# A nanobody against an SgcJ/EcaC family oxidoreductase

The site on this Alteromonadales SgcJ/EcaC family oxidoreductase posed a problem of mixed chemistry. A loop bearing serines and arginines, a partly polar helix, and a patch of hydrophobic side chains bordered by lysines all lay close together. A binder had to cover nonpolar surface while replacing the water it stripped from the polar groups nearby.

Target sequence: MSQQEVQAKLERWASAFADLTTANICALYDDNASLWGTVSSRKRDSPELIKDYFSQIFTFEDRQVQINSSDIRIFGNVAICNGLYTLHWNKDGKTLTTSARFSIVYRKQNRGWLIVEHHSSAVPTEL

Starting nanobody: EVQLVESGGGLVQTGGSLRLSCTASGSLSDFFEMGWYRQVPGTQYELVAGITRNGNTFYEDSVKGRFTISRDNAKNTLYLQMNSLKPEDTGMYYCAGIDLVSALPSWGQGTQVTVSS

Structure prediction before any mutation:
């Protein structure tokens, strides 16, 4: 079932966020993927730029992401996953938490679903 | 609630140079990414230059080779060296940083740069 496969890829992304290196999380993105990261003002539309984004994130300790909600819609070999997640990280002994809204577009190819578009933005708190 | 304060703007002739400074009330390491933005009134803000936490820099095409972003973490200050200035560079220049917790920008009040013919 495509929904179960896409859900598993989302959980794989969450697991890879906590890895020691960026290798696993970067491998989830298609070579032609683009990323608008939660904490970056610039579009990351190449493997090098996506690796750069996560290399900055991976300077933080004790990283975790909790998927708070997700909704998956399948359109043939494309899937759109929307939801909320909470990013947890540590800097200099301080616990940091960022709540964000995400949209991830997956495309299925011979070897499974890869991310082709990822947009993440902070949940507004003072509007 | 880190405050950012810009300085160093002013009036300069075409071909001249200015150095903008942005001093933070806290540590620059509290930001994921910092940058300089500019606006001509009535237009959208334009990213001019940015710098990542590990020092990687990036520039808008129109300023490459003329502008240099840098920072001094000991002084909690971000800089923009602007050389070979053109009338098109005229605008209000803002320092901004992306706060790690909120993922929202903190903006300074801006400093005016005016390049005369």
């Amino acid at each position: 079932m495509s929904q179960q496969e896409v859900q598993a890829k989302l959980e794989r992304w969450a697991s890879a966020f906590a890895d020691l290196t960026t290798a696993n999380i970067c491998a989830l993105y298609d070579d032609n993927a683009s990323l608008w990261g939660t904490v970056s003002s610039r579009k990351r539309d190449s493997p090098e730029l996506i690796k750069d984004y996560f290399s900055q994130i991976f300077t933080f300790e004790d990283r975790q992401v909790q998927i708070n909600s997700s909704d998956i819609r399948i359109f043939g070999n494309v899937a759109i996953c929307n939801g909320l997640y909470t990013l947890h990280w540590n800097k200099d002994g301080k616990t940091l938490t960022t709540s964000a809204r995400f949209s991830i577009v997956y495309r299925k190819q011979n070897r499974g679903w890869l991310i082709v578009e990822h947009h993440s933005s902070a949940v507004p708190t003072e509007l | 609630e880190v405050q950012l304060v810009e300085s160093g703007g002013g009036l300069v002739q075409t071909g001249g140079s200015l150095r903008l400074s942005c001093t933070a009330s806290g540590s620059l390491s509290d930001f994921f990414e910092m940058g300089w933005y500019r606006q001509v009134p009535g237009t959208q803000y334009e990213l001019v230059a940015g710098i990542t936490r590990n020092g990687n820099t990036f520039y808008e095409d129109s300023v490459k080779g003329r502008f240099t972003i840098s920072r001094d973490n000991a002084k909690n200050t971000l800089y923009l060296q602007m050389n070979s200035l053109k009338p098109e560079d005229t605008g209000m220049y803002y320092c901004a940083g992306i706060d790690l917790v909120s993922a929202l920008p903190s903006w300074g009040q801006g400093t005016q740069v005016t390049v005369s013919s």

All structures and outcomes here were computed, and none was measured. Residues were numbered sequentially along each chain, not by an antibody scheme. Substitutions were always in the nanobody, and each variant was compared with the parent, the best design up to that point.

## The hydrophobic patch and the helix edge

Changing Phe32 to Val, Phe58 to Trp and Leu100 to Glu gave a variant that ranked lower. It could not be placed reliably on the target. In the parent, Phe32 of CDR1 rested against target Val39 and the helix, Phe58 of CDR2 against target Arg42, and Leu100 of CDR3 against target Phe60 and Leu96. A carboxylate on that nonpolar patch was a plausible cost, though not an isolated one.

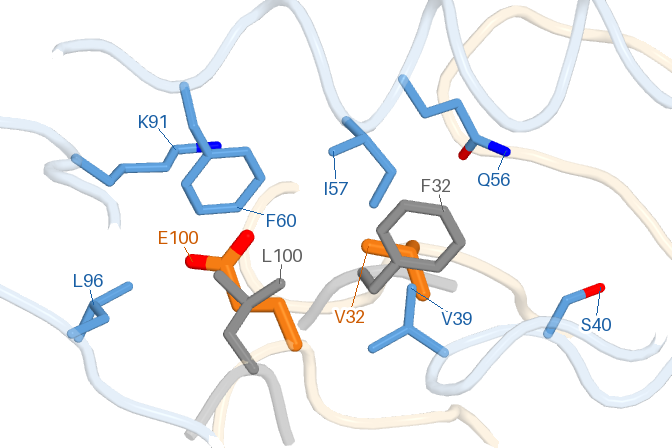
Leu100 to Glu and Phe32 to Val near target Val39, Phe60 and Leu96, with old side chains gray, new ones orange and target residues blue. Here and below, any dashes link polar atoms that lie close in one sampled model; the text follows the consensus of the predictions, so the two can differ.

Asn56 to Ser, Leu100 to Ile and Ser102 to Val together left the ranking about level. Ser56 gave up the hydrogen bond to target Asp52. Ile100 stayed on target Phe60 and exchanged Leu96 for Trp89, while position 102 remained peripheral. The parent was kept.

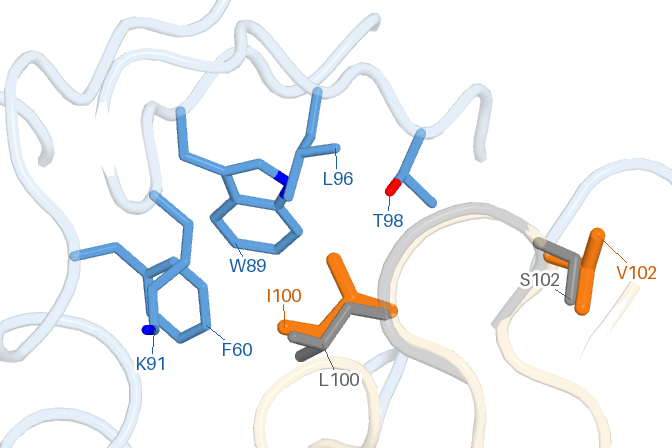
Leu100 to Ile and Ser102 to Val, with target Phe60, Trp89 and Leu96.

Asn56 to Asp, made alone, underperformed in silico, and no dependable binding mode emerged. The amide had hydrogen-bonded to target Asp52. Since serine had been tolerated without that bond, repulsion between carboxylates seemed a likelier cause than the missing bond.

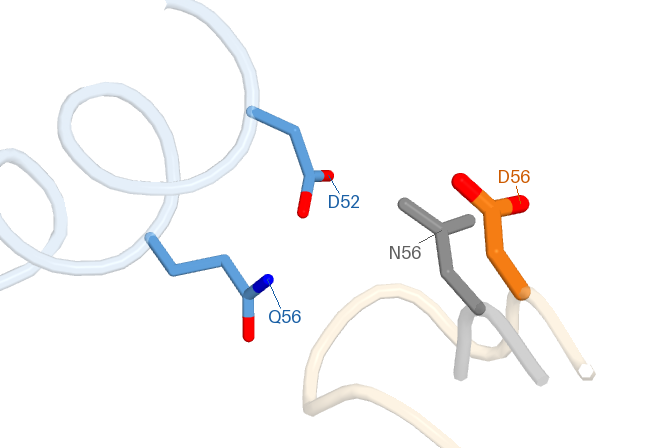
Asn56 to Asp beside target Asp52 and Gln56.

## The serine–arginine loop and the helix face

The variant with Ser29 to Ile, Phe32 to Ser and Glu33 to Ser was a poorer predicted binder, with an uncertain position on the target. Ser29 had contributed little, but Glu33 had hydrogen-bonded to target Ser40 and Ser41 and formed a salt bridge with Arg44. Serine offered neither that reach nor that charge, and the Phe32 ring was removed at the same time.

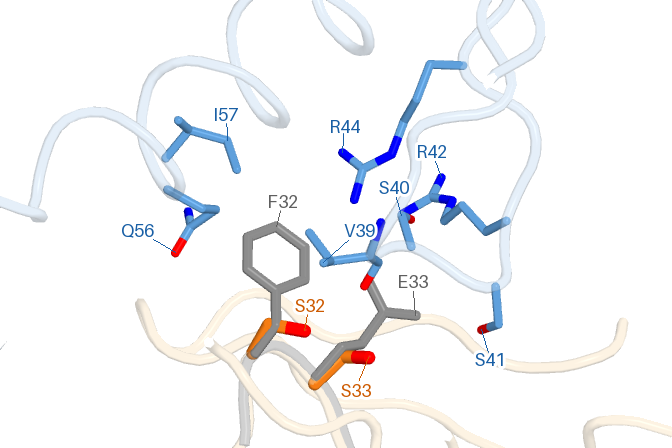
Phe32 to Ser and Glu33 to Ser, laid onto the parent's pose near target Val39, Ser40, Ser41 and Arg44.

Thr52 to Ser, Arg53 to Lys and Leu100 to Asn also ranked lower, yielding no trustworthy complex. Thr52 had leaned on target Gln56, and Arg53 on target Phe60 and Lys91. Again a polar group replaced Leu100, which may have mattered, but the three effects could not be separated.

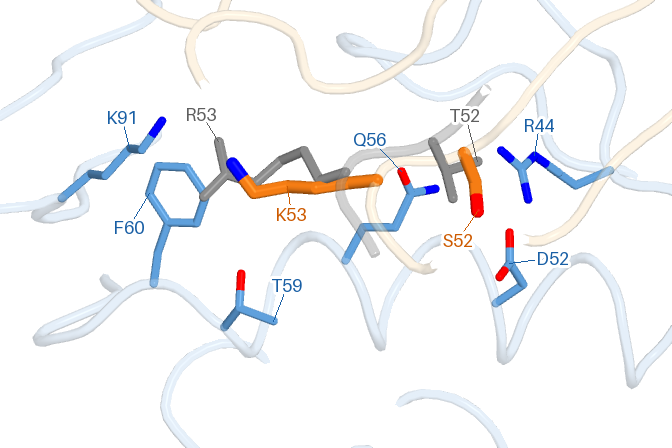
Arg53 to Lys and Thr52 to Ser near target Gln56, Phe60 and Lys91.

With Glu33 to Asp and Arg53 to Tyr, the design ranked far higher and became the parent. The nanobody shifted on the target. The shorter Asp33 retained the bonds to target Ser40, Ser41 and Arg44 and added hydrogen bonds with Arg42. Tyr53 lay along target Ser55, Gln56 and Thr59, its backbone bonding to Asp52.

The backbones of binder Ser29 and Phe31 now bonded to target Gln56, replacing contacts from binder Thr52 and Asn54. Framework Tyr37 lost its bond to target Ser41, and binder Asp30 came close to the like-charged target Asp92. The new fit apparently outweighed these costs, though neither substitution could claim the gain alone.

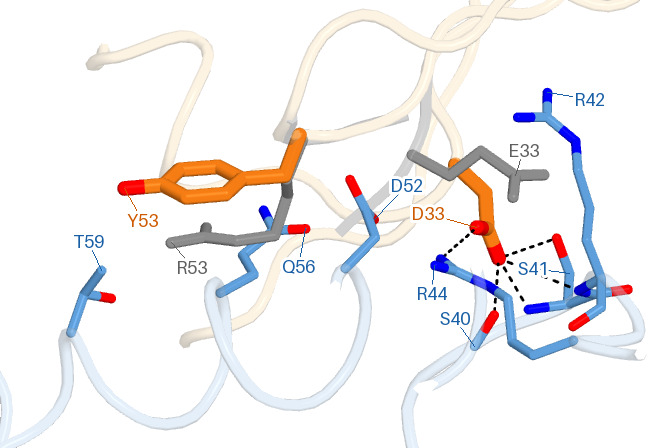
Glu33 to Asp and Arg53 to Tyr, with the old binder laid onto the new pose near target Ser40, Arg42, Arg44 and Gln56.

## CDR contacts across the patch, loop and helix

Ser29 to Thr, Ile98 to Val and Leu100 to Ile outperformed the parent in silico and were carried forward. Thr29 kept the backbone bond to target Gln56, and Val98 still met target Val39 and Ser41. Ile100 added target Trp89 to its contacts with Val39 and Phe60. That extra burial may have helped, although the same substitution had been part of a neutral variant before the shift.

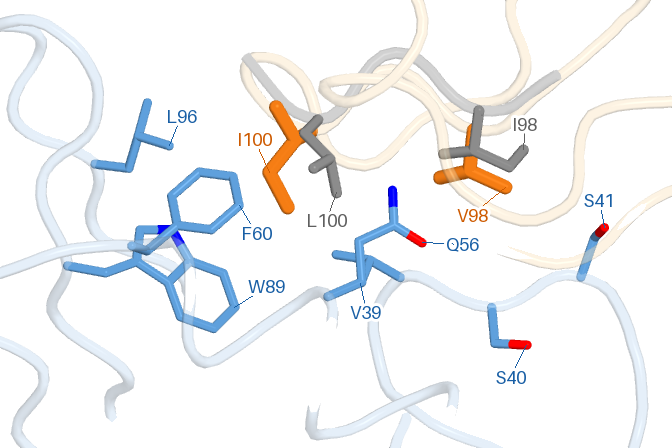
Leu100 to Ile and Ile98 to Val among target Val39, Ser41, Phe60 and Trp89.

Phe32 to Leu with Asn54 to Lys ranked about the same and was not adopted. Leu32 no longer reached target Ile57, and Lys54 lost the side-chain hydrogen bond to target Asp52 while keeping the backbone one. New contacts from binder Asn56, Ile100 and Val101 may have compensated.

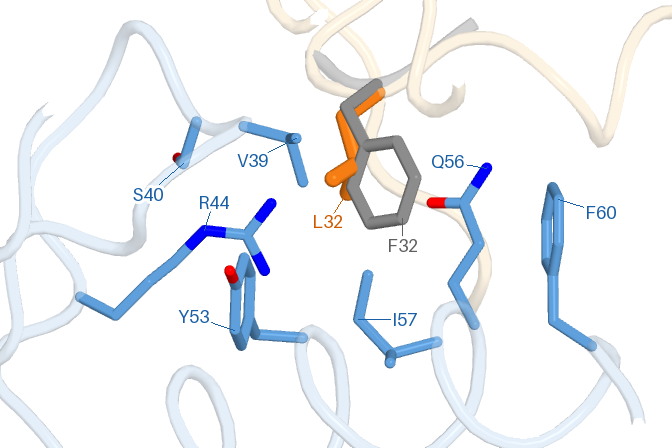
Phe32 to Leu near target Val39, Tyr53, Gln56 and Ile57.

Asp33 to Thr, Ile100 to Arg and Val101 to Asn produced a far poorer predicted binder whose placement was unresolved. The carboxylate paired with target Arg42 and Arg44 was gone, and charged or polar groups replaced the hydrophobes on target Phe60, Trp89 and Leu96. Either mismatch could have been costly.

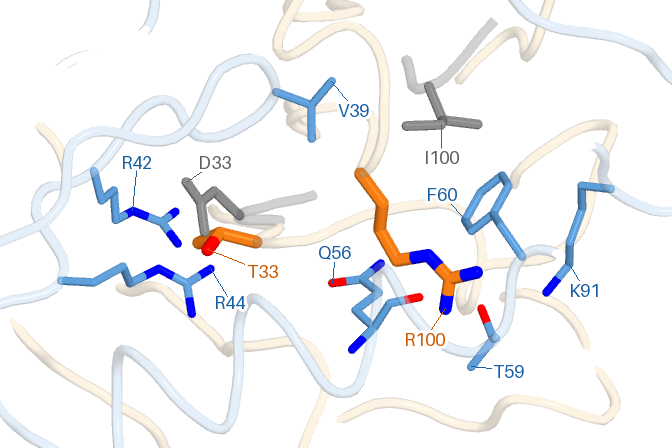
Asp33 to Thr and Ile100 to Arg, laid onto the parent's pose near target Arg42, Arg44 and Phe60.

The ranking hardly moved with Thr29 to Ser, Gly35 to Ser and Asn54 to Ile, so the parent stood. Ser35 gained a hydrogen bond to target Arg42 as binder Met34 lost one. Ser29 and Ile54 preserved their backbone bonds to target Gln56 and Asp52, suggesting that these positions worked mainly through the main chain.

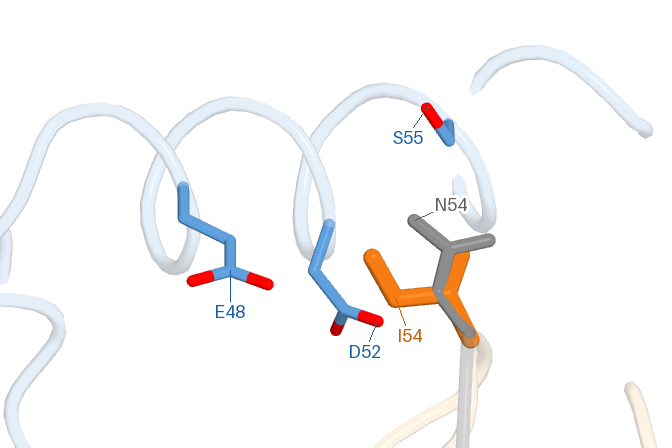
Asn54 to Ile beside target Glu48, Asp52 and Ser55.

Combining Asp33 to Asn, Gly35 to Asn and Tyr53 to Glu ranked far lower, and no credible docked arrangement was found. Asn33 had the shape of aspartate but no charge for the target arginines. Asn35 added bulk near target Arg42, and Glu53 replaced the ring with an acid near target Asp52. Any of these might have contributed.

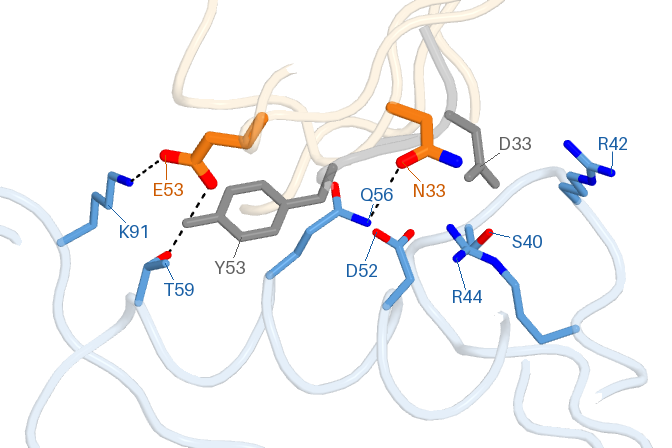
Asp33 to Asn and Tyr53 to Glu near target Arg42, Arg44, Asp52 and Gln56.

Tyr53 to Thr alone underperformed in silico by a wide margin. The backbone bond to target Asp52 and the contact with Gln56 survived, but packing against Ser55 and Thr59 did not. This pointed to the value of a broad ring covering the helix face.

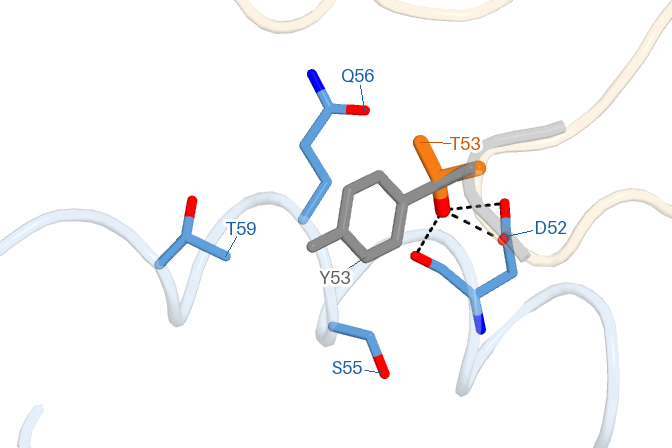
Tyr53 to Thr against target Asp52, Ser55, Gln56 and Thr59.

## Around target Arg42

The single substitution Phe58 to Glu gave a better predicted binder, which became the parent. The ring had only grazed target Arg42, whereas Glu58 lay against it and formed a salt bridge. Binder Asp33 gave up its own salt bridge to Arg42, and the backbones of Asp33 and Met34 lost their bonds to it. Supplying a separate acid for each target arginine appeared to be worth the trade.

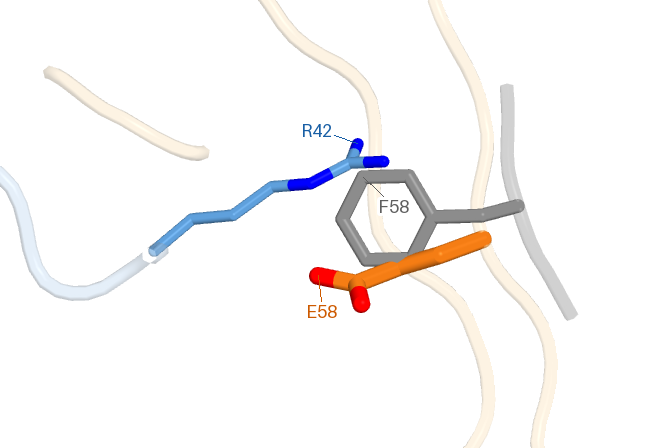
Phe58 to Glu beside target Arg42.

Thr29 to Ser, Asp33 to Glu and Glu58 to Tyr ranked far lower. Tyr58 still touched target Arg42 but could not pair with its charge. Glu33 kept the bridge to target Arg44 yet lost contact with Arg42. The nanobody shifted, breaking the bonds from binder positions 29 and 31 to target Gln56 and from binder Thr52 and Tyr53 to target Asp52. Binder Thr52 and Asn54 returned to target Gln56, much as at the start. Ser29 had been tolerated earlier, so the other two substitutions were the stronger suspects.

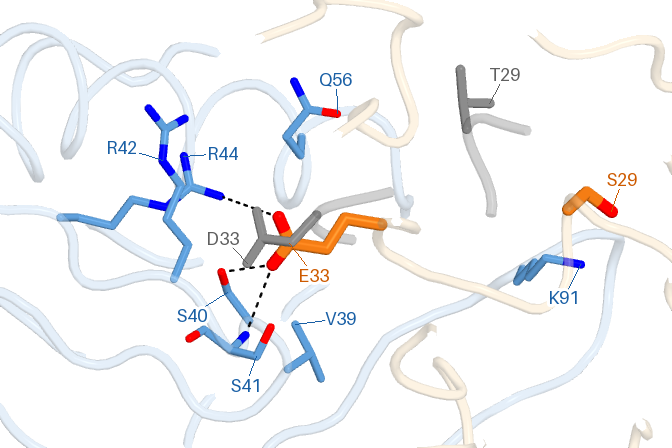
Asp33 to Glu and Thr29 to Ser near target Ser40, Arg42, Arg44 and Gln56.

Thr29 to Asp with Asn56 to Met performed on a par with the parent, which was retained. Asp29 maintained the backbone bond to target Gln56. Met56 bonded to target Arg42 through its backbone instead of a side chain, and extended its packing from target Leu49 to Glu48, with no evident benefit.

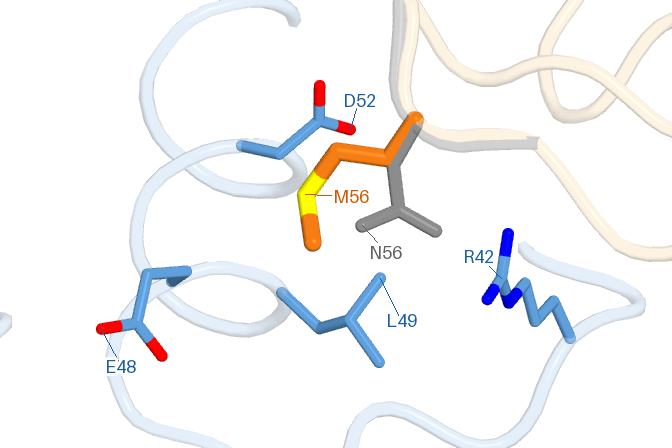
Asn56 to Met near target Arg42, Glu48 and Leu49.

## CDR3 and the target strands

Phe32 to Ala, Val101 to Met and Pro105 to Arg outperformed the parent in silico and were kept. Val101 had packed only against target Leu96, while the longer, flexible Met101 also spread over Phe60, Trp89, Lys94 and Thr95. Ala32 surrendered most of the ring's contacts, but binder Ile100 now reached target Gln56 and Ile57 and made a backbone bond to Trp89. Arg105 merely brushed target Ser41. Broader CDR3 packing was a plausible source of the gain, though no substitution was tested alone.

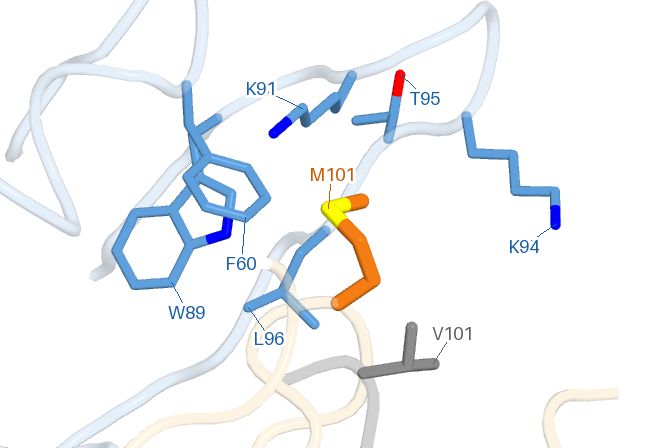
Val101 to Met among target Phe60, Trp89, Lys94, Thr95 and Leu96.

## What the predictions favored

That variant was the best overall, ranking far higher than the start with a confidently modelled interface.

Final nanobody: EVQLVESGGGLVQTGGSLRLSCTASGSLTDFADMGWYRQVPGTQYELVAGITYNGNTEYEDSVKGRFTISRDNAKNTLYLQMNSLKPEDTGMYYCAGVDIMSALRSWGQGTQVTVSS

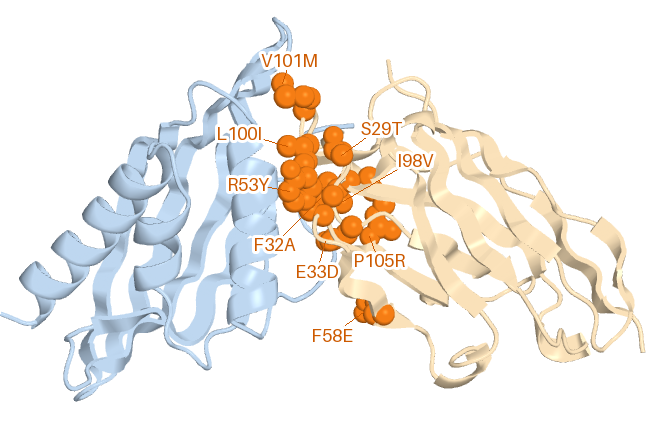
The final complex, with the target pale blue, the binder pale orange and side chains that differ from the start as orange spheres.

The predictions favored acids facing the target's basic loop: a short Asp33 for Ser40, Ser41 and Arg44, and Glu58 for Arg42. On the helix they favored aromatic Tyr53, supported by backbone bonds from binder positions 29 and 31 to target Gln56 and from 53 and 54 to target Asp52. The patch around target Val39, Phe60, Trp89 and Leu96 suited aliphatic side chains, namely Val98, Ile100 and Met101. Binder positions 29 and 54 tolerated varied side chains, and position 32 did not need a ring in the final arrangement.

Single substitutions argued against a small residue at binder position 53 and, in the starting arrangement, an acid at 56 beside target Asp52. Combined substitutions argued, less directly, against neutralizing or lengthening Asp33 and against polar or charged side chains at position 100.